Designing a minibinder against a DinB family protein

The target is a DinB family protein from Bacteroidota, possibly a single domain of it: MNAATAEAERFISMYRQQVYQTIDLVSPVPSANYTITPVDNEQMFMGSRVNRINIGTLLRHLIIAESHWFSHLAQIQPGDTIPIPQNASEVAGIADGRPLTDKLLEVCGAGIDTVASLSAGQLTTEFVFVGRRFSVMGFLWSLFAHHAYHKGQIDQLMRELGQLPMEYMEYREKQAVIG

The starting binder has 94 residues: MTPEERDEFMIKIALIIFDQVVNSPSVGDLDPAKVEAFKAKLAKMSDPKEIGKLLVAFLRENLSEKALAANGELVKILESAAEDPDSIRRDTMH

Folding the sequences together gives this model.
């Protein structure tokens, strides 16, 4: 097995479990609580695209970012620039709650299929995103870290709402070797 | 990060966003010489808020309503940066 494709297979395993964790994390949260914004002021904003920080906006951000990144990685060529996301319409009209986590799962599945289709050459390809150079494989780990970062914010929001979140290392496939 | 390094970073990102907009397929015949002259003017400046205002003004003066709408998310980022340059840093740091 090529070292690059072995790393991609490990990413797929870990990323699938991370998305499952995010879905399972928010599953007990009533949809009405997705908009609760414990600290609602400009200093908390994550720029113009994620103004309010709540469960709903964070999940939408993950969907938008991951859908955007996977769609561009599927066609990546050496020296390409992945543009800044402009795909917010993908979450337009999606209600809070189960519809939103279903969309996240859909994006995850499509993303996994994309990564599984990447050749060893594509995984080592270099590109630019927002002025920074990445290899495809390195960017996939950056995508993984980005998801974990926002999952941590969701965990904190749940605690602020009085909703005890599930344990961080709880994995669905309890008998499996993760990774 | 020094205040100067932070300003340089915010200007760099604002220019990347600007370049993405002016080079998008929705933008028709925009004179490349006009864009280069404008960018040369900005290169002499160091205030991210003033640069942001000029970037937005250039786009609104030179792009059609259709092109502005097609790039609406990016134009909004630049408008936010023109009012509060730290907003651009927050968008790009996650």
């Amino acid at each position: 097995m090529n070292a690059a494709t072995a790393e991609a297979e490990r990413f797929i395993s870990m990323y699938r479990q991370q998305v499952y964790q995010t879905i399972d994390l928010v599953s007990p949260v009533p949809s009405a609580n997705y908009t609760i914004t414990p600290v609602d002021n400009e200093q908390m904003f994550m720029g113009s695209r994620v103004n309010r920080i709540n469960i709903g906006t964070l999940l939408r951000h993950l969907i938008i970012a991951e859908s955007h990144w996977f769609s561009h990685l599927a066609q990546i060529q050496p020296g390409d620039t992945i543009p800044i996301p402009q795909n917010a319409s993908e979450v337009a009209g999606i209600a809070d709650g189960r519809p939103l986590t279903d969309k996240l799962l859909e994006v995850c599945g499509a993303g996994i299929d994309t990564v599984a289709s990447l050749s060893a050459g594509q995984l080592t390809t270099e590109f630019v995103f927002v002025g920074r150079r990445f290899s495809v494989m390195g960017f996939l780990w950056s995508l993984f870290a980005h998801h974990a970062y926002h999952k941590g914010q969701i965990d904190q929001l749940m605690r602020e709402l009085g909703q005890l979140p599930m344990e961080y290392m709880e994995y669905r496939e309890k008998q499996a070797v993760i990774g | 990060m020094t205040p100067e390094e932070r300003d340089e970073f915010m200007i760099k990102i604002a220019l990347i966003i600007f370049d993405q907009v002016v080079n998008s397929p929705s933008v028709g015949d925009l004179d490349p010489a006009k864009v280069e002259a404008f960018k040369a003017k900005l290169a002499k400046m160091s205030d991210p808020k003033e640069i942001g205002k000029l970037l937005v003004a250039f786009l609104r003066e030179n792009l059609s309503e259709k092109a502005l709408a097609a790039n609406g998310e990016l134009v909004k980022i630049l408008e936010s940066a023109a009012e509060d340059p730290d907003s651009i840093r927050r968008d790009t740091m996650h």

Much of the target's site is made of loops: one from F45 to R49, another from P83 to N87, and a turn at V130 and G131 beside R132. Target helices add H61, H146 and H150. The starting binder meets this surface with helices 1, 4 and 5 and its C-terminal residue.

Each mutant is built on the current lead, the best design so far, and compared with it. All structures and effects on binding are computed, not measured.

1. What's the likely effect of K12→R/R90→S? Binder K12, in helix 1, grazes target G131, and R90, in helix 5, brushes target F45, M46 and G47. Likely a loss in predicted binding. R12 remains peripheral, S90 rests on target M46, and binder E73 gains a hydrogen bond to the target's N87 backbone. These contacts don't explain the loss.

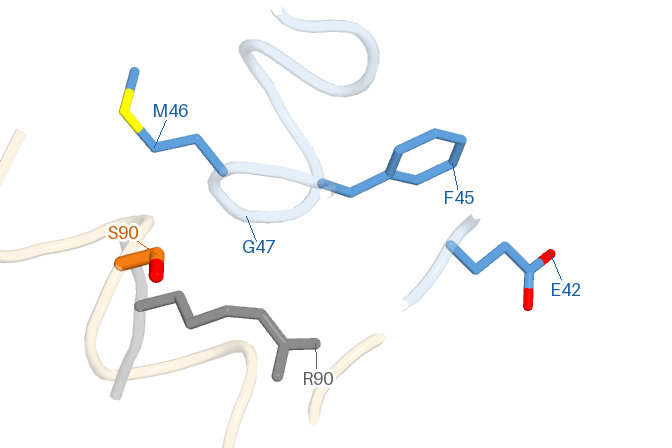
R90→S near target F45, M46 and G47, with the old side chain gray, the new one orange and target residues blue. The close-ups each come from a single predicted structure, whose polar contacts are dashed; some don't hold up in repeat predictions, and the text doesn't count them.

2. What affinity change is expected for H94→S? The binder's terminal histidine touches and hydrogen-bonds to target H61 and H150. A predicted increase, making this the current lead. S94 bonds to target H61 and H146 and sits against W69 and H146. A small polar residue may fit more easily among these rings.

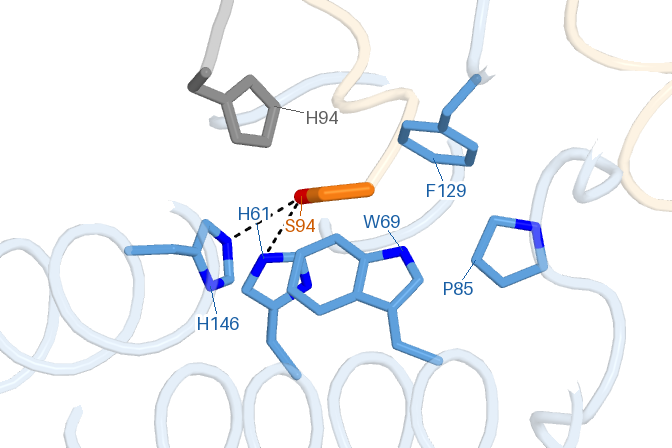
H94→S with target H61, W69 and H146, the old binder overlaid on the new pose.

3. Is L74→M a weaker or stronger partner for the target? L74, in helix 4, lies against target I84 and Q86. Weaker, the prediction says. Methionine keeps both neighbors, and binder R90 picks up target M46. With no contact lost, the cost may lie in ordering a more flexible side chain.

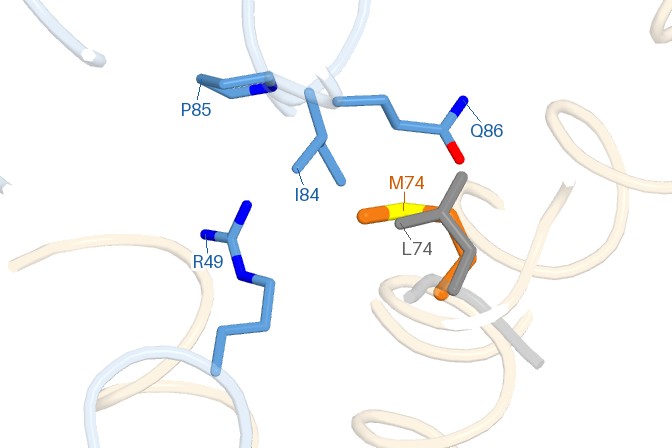
L74→M beside target I84 and Q86.

4. Would R90→D/T92→L tighten or loosen the grip? In the current lead's helix 5, R90 shares a backbone-to-backbone hydrogen bond with target G47, while T92 touches target H61 and bonds through its backbone to R49. Loosen it, as modelled. D90 meets target M46, L92 meets V130, and binder D91 gains a salt bridge to target R49. Losing the threonine's contacts may outweigh these gains, though neither substitution is isolated.

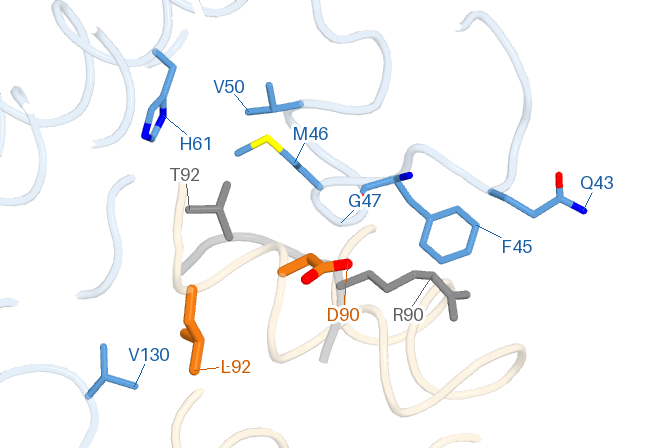
R90→D/T92→L among target M46, G47, H61 and V130.

5. E8→D/R90→D: keep or toss? E8, in helix 1, has no steady target contact, and R90 has its backbone bond to target G47. Keep; predicted binding improves, and both substitutions join the current lead. D90 nestles against target M46 and G47 and bonds to the G47 backbone. Binder K76 and D91 gain hydrogen bonds to target S48 and R49, respectively, and binder T92 reaches target I84. A short aspartate plausibly suits this loop, which would point to L92 as the trouble in mutant 4, but D8 may also contribute.

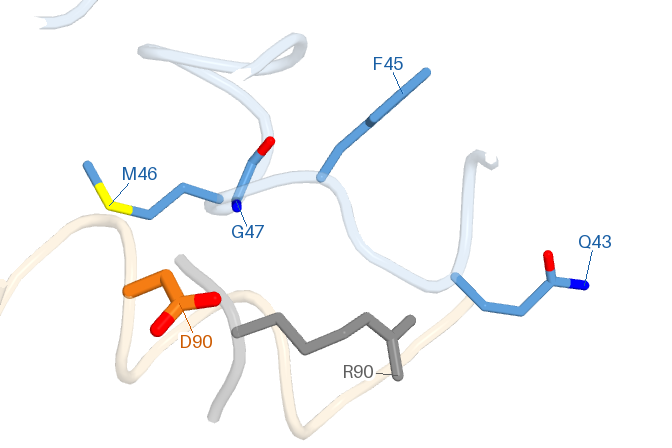
R90→D beside target F45, M46 and G47.

6. What is F9→E/M93→L likely to do? F9, in helix 1, only skims target R132, while M93, in helix 5, leans on target V130 and R132. A gain in binding is predicted, and both are carried forward. E9 forms a salt bridge with target R132, and L93 retains the methionine's partners. The charge pair is an attractive explanation, although leucine could share the credit.

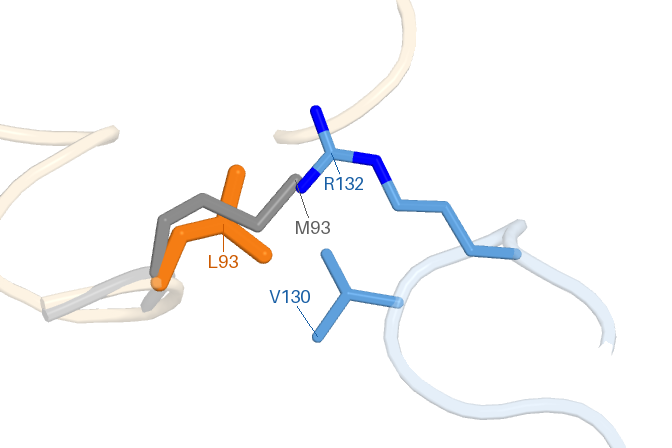
M93→L with target V130 and R132.

7. How is affinity expected to change with E9→F/A70→R? E9 holds that salt bridge, and A70, in helix 4, just reaches target Q86. A large predicted decrease, with no reliable placement of the binder. Removing the charge pair may hurt, as may crowding an arginine into an alanine's space.

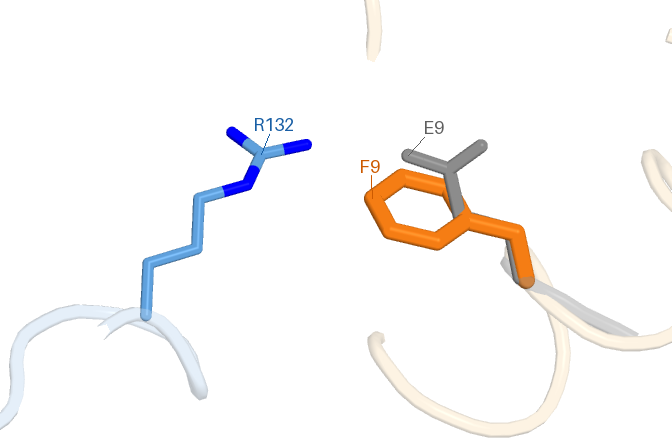
E9→F near target R132, the mutant overlaid on the earlier design's pose.

8. Does I77→V make a weaker or stronger partner? I77, in helix 4, presses against target R49. Much weaker, by prediction. Valine still touches R49, and binder S87 gains contact with target G47, but binder K76 lets go of target S48 and binder D90 loses its bond to G47. Isoleucine's extra carbon may help seat the binder along this whole loop.

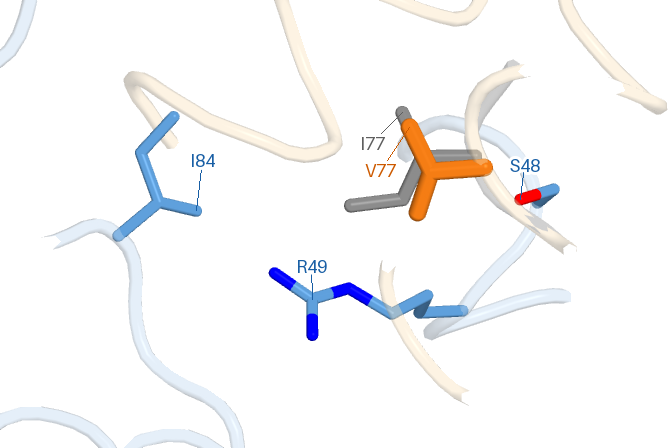
I77→V among target S48, R49 and I84.

9. Would E73→M/K76→L tighten or loosen the hold? In helix 4, E73 forms a salt bridge with target R49, touches Q86 and A88, and bonds to the A88 backbone. Binder K76 touches target S48 and bonds to its backbone. Loosen it greatly, in the model. The binder shifts, M73 merely rests on target R49, L76 scarcely reaches S48, and binder D90 no longer lies against target G47. Nonpolar side chains presumably cannot replace the polar links to these loops.

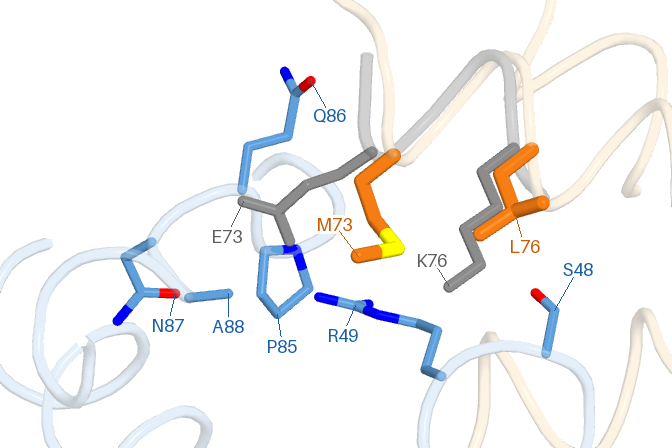
E73→M/K76→L with target S48, R49, Q86 and A88.

10. I17→F/T92→F: keep or toss? I17, in helix 1, sits on target I84, and T92 now contacts target I84 and V130. Toss; predicted binding is far worse, and no convincing complex emerges. One or both rings may be too bulky for the space around target I84.

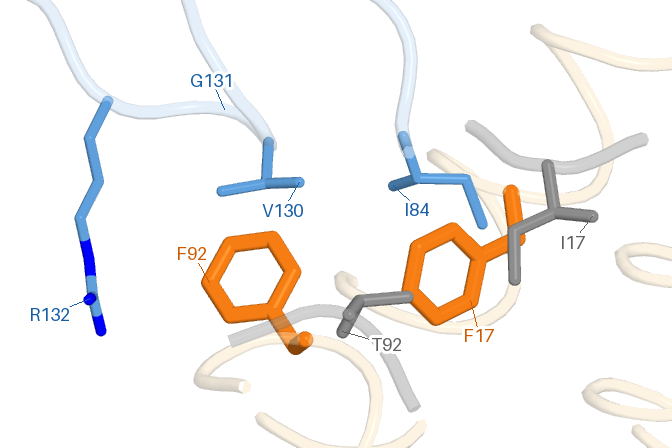
I17→F/T92→F near target I84 and V130.

11. What's the likely result of D90→T/S94→H? D90 touches target M46 and G47 and bonds to the latter's backbone. Binder S94 now touches target M46 and uses its own backbone to bond to H61 and H146. A predicted loss in binding. T90 keeps the packing without the bond, and binder K76 releases target S48. H94 bonds to target H146 and H150 and touches Y149, but drops H61. This agrees with mutant 2's preference for serine, though either substitution could contribute.

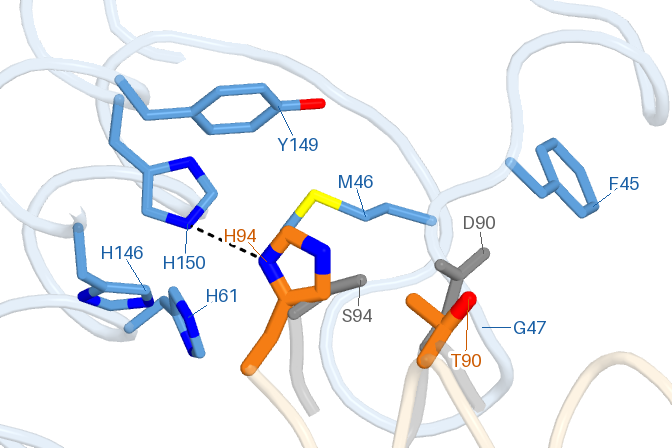
D90→T/S94→H among target M46, G47, H61, H146, Y149 and H150.

12. What affinity change should we expect from E73→L alone? This glutamate links target R49 to the A88 backbone. A steep computed decrease, leaving no dependable binding pose. Leucine can form neither the salt bridge nor the side-chain hydrogen bond, which suggests those interactions matter greatly.

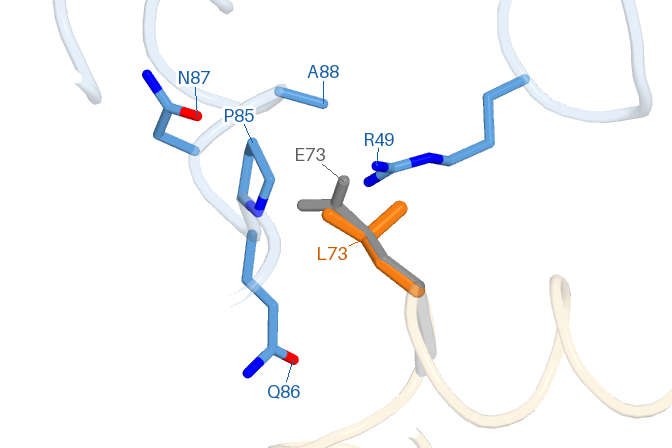
E73→L with target R49, Q86 and A88, overlaid on the earlier design's pose.

13. Is Q20→M a stronger or weaker partner? Q20, in helix 1, lies along target P83 and I84 and bonds to the I84 backbone. Far weaker, it appears from the prediction, which cannot place the binder with confidence. Methionine is similar in size, so the missing amide is the probable cause.

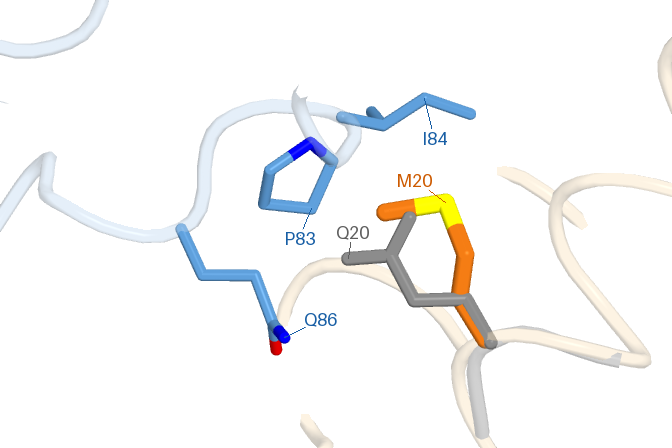
Q20→M beside target P83 and I84, overlaid on the earlier design's pose.

14. Would Q20→K/S87→A tighten or loosen the grip? Q20 bonds to target I84, while S87, in helix 5, lightly brushes target G47. Loosen it sharply, by prediction, with the pose left uncertain. Lysine can donate hydrogen bonds but may be a poor stand-in for a neutral amide. The alanine's role is unresolved.

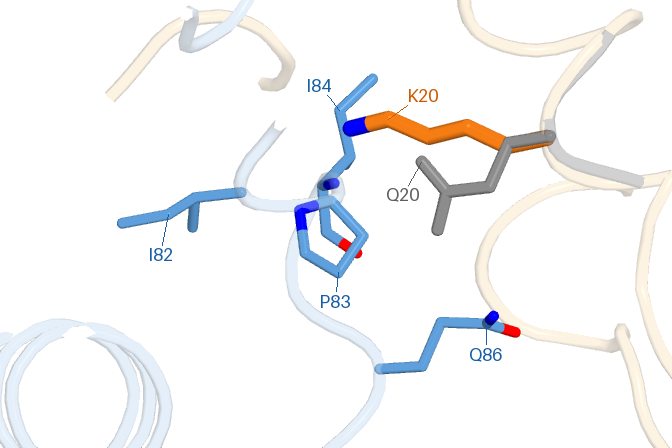
Q20→K near target P83 and I84, overlaid on the earlier design's pose.

15. E9→I/A70→V: keep or toss? E9 pairs with target R132, and A70 sits at the edge of target Q86. Toss; computed binding falls a long way, and no trustworthy pose remains. As in mutant 7, the charge disappears while position 70 grows, so the two effects cannot be separated.

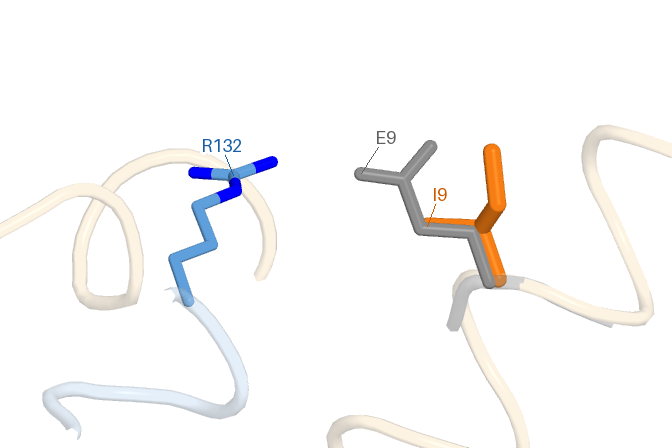
E9→I beside target R132, overlaid on the earlier design's pose.

16. What's the likely effect of A70→L/E73→K? A70 grazes target Q86, and E73 engages target R49, Q86 and A88. A major loss in modelled binding, without a well-defined complex. Lysine would put a positive charge beside the target's arginine, and leucine's bulk may add to the problem.

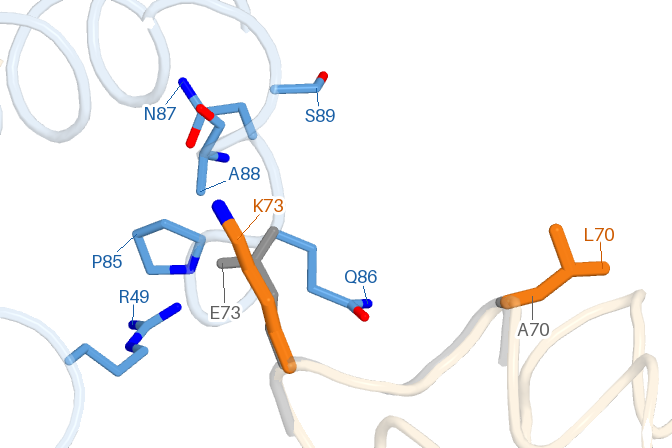
A70→L/E73→K with target R49, Q86 and A88, overlaid on the earlier design's pose.

17. What is the expected affinity change for K76→Q/I77→L? K76 holds target S48, and I77 rests against target R49. A large decrease is predicted. Q76 finds no lasting partner, although L77 still touches R49. Binder D90 loses target G47, and binder S94 loses target M46. As in mutant 8, modest changes in helix 4 seem to unsettle contacts along the loop.

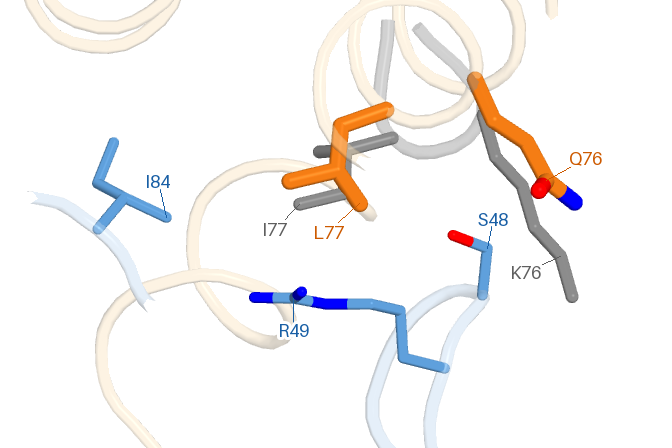
K76→Q/I77→L among target S48, R49 and I84.

18. Is D91→A a weaker or stronger partner? D91, in helix 5, tucks against target G47 and S48 and hydrogen-bonds with S48 and R49, including their backbones. Much weaker, as modelled. A91 only grazes target I84. Binder E73 loses its salt bridge, K76 its bond to target S48, and T92 its contact with target I84. New bonds from binder E73 and L93 to target N87 and H146 don't compensate, suggesting that the aspartate organizes the surrounding interface.

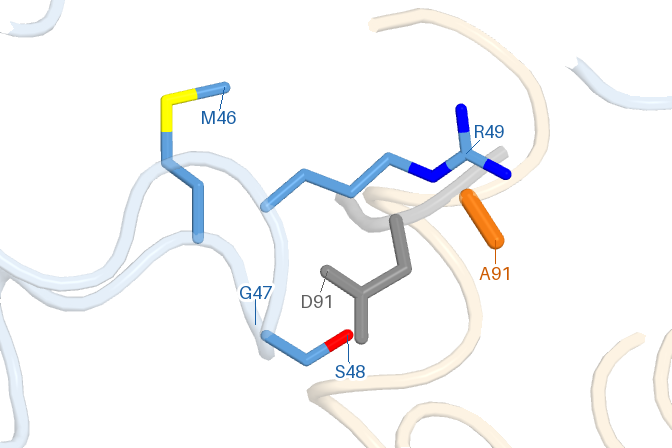
D91→A beside target G47, S48 and R49.

The best design is mutant 6, which carries E8→D/F9→E/R90→D/M93→L/H94→S and is predicted to bind far better than the start: MTPEERDDEMIKIALIIFDQVVNSPSVGDLDPAKVEAFKAKLAKMSDPKEIGKLLVAFLRENLSEKALAANGELVKILESAAEDPDSIRDDTLS

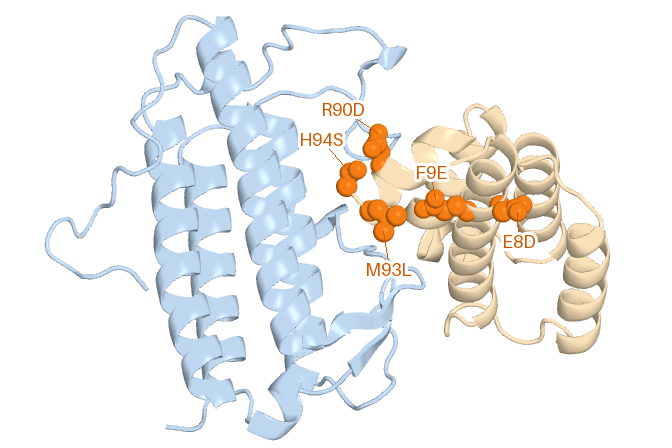
The final complex, with the target pale blue, the binder pale orange and side chains that differ from the start as orange spheres.

The predictions favor polar side chains that grip the target's loops and exposed backbone. Single substitutions make the strongest case for three binder residues: Q20, with its amide at target I84; E73, bridging target R49 and A88; and D91, anchoring target S48 and R49. Binder K76 and D90 on the target's G47–S48 stretch, and binder E9 opposite target R132, also look useful, though their evidence comes from paired substitutions.

Around these links, the predictions favor closely fitted packing: leucine over methionine at binder position 74, isoleucine over valine at 77, and a small serine over histidine at 94. Binder I13, I16, I17, T92 and L93 cover target I84 and V130. The models argue against making the polar anchors nonpolar and, less conclusively, against a positive charge at 73 or added bulk at 17, 70 and 92.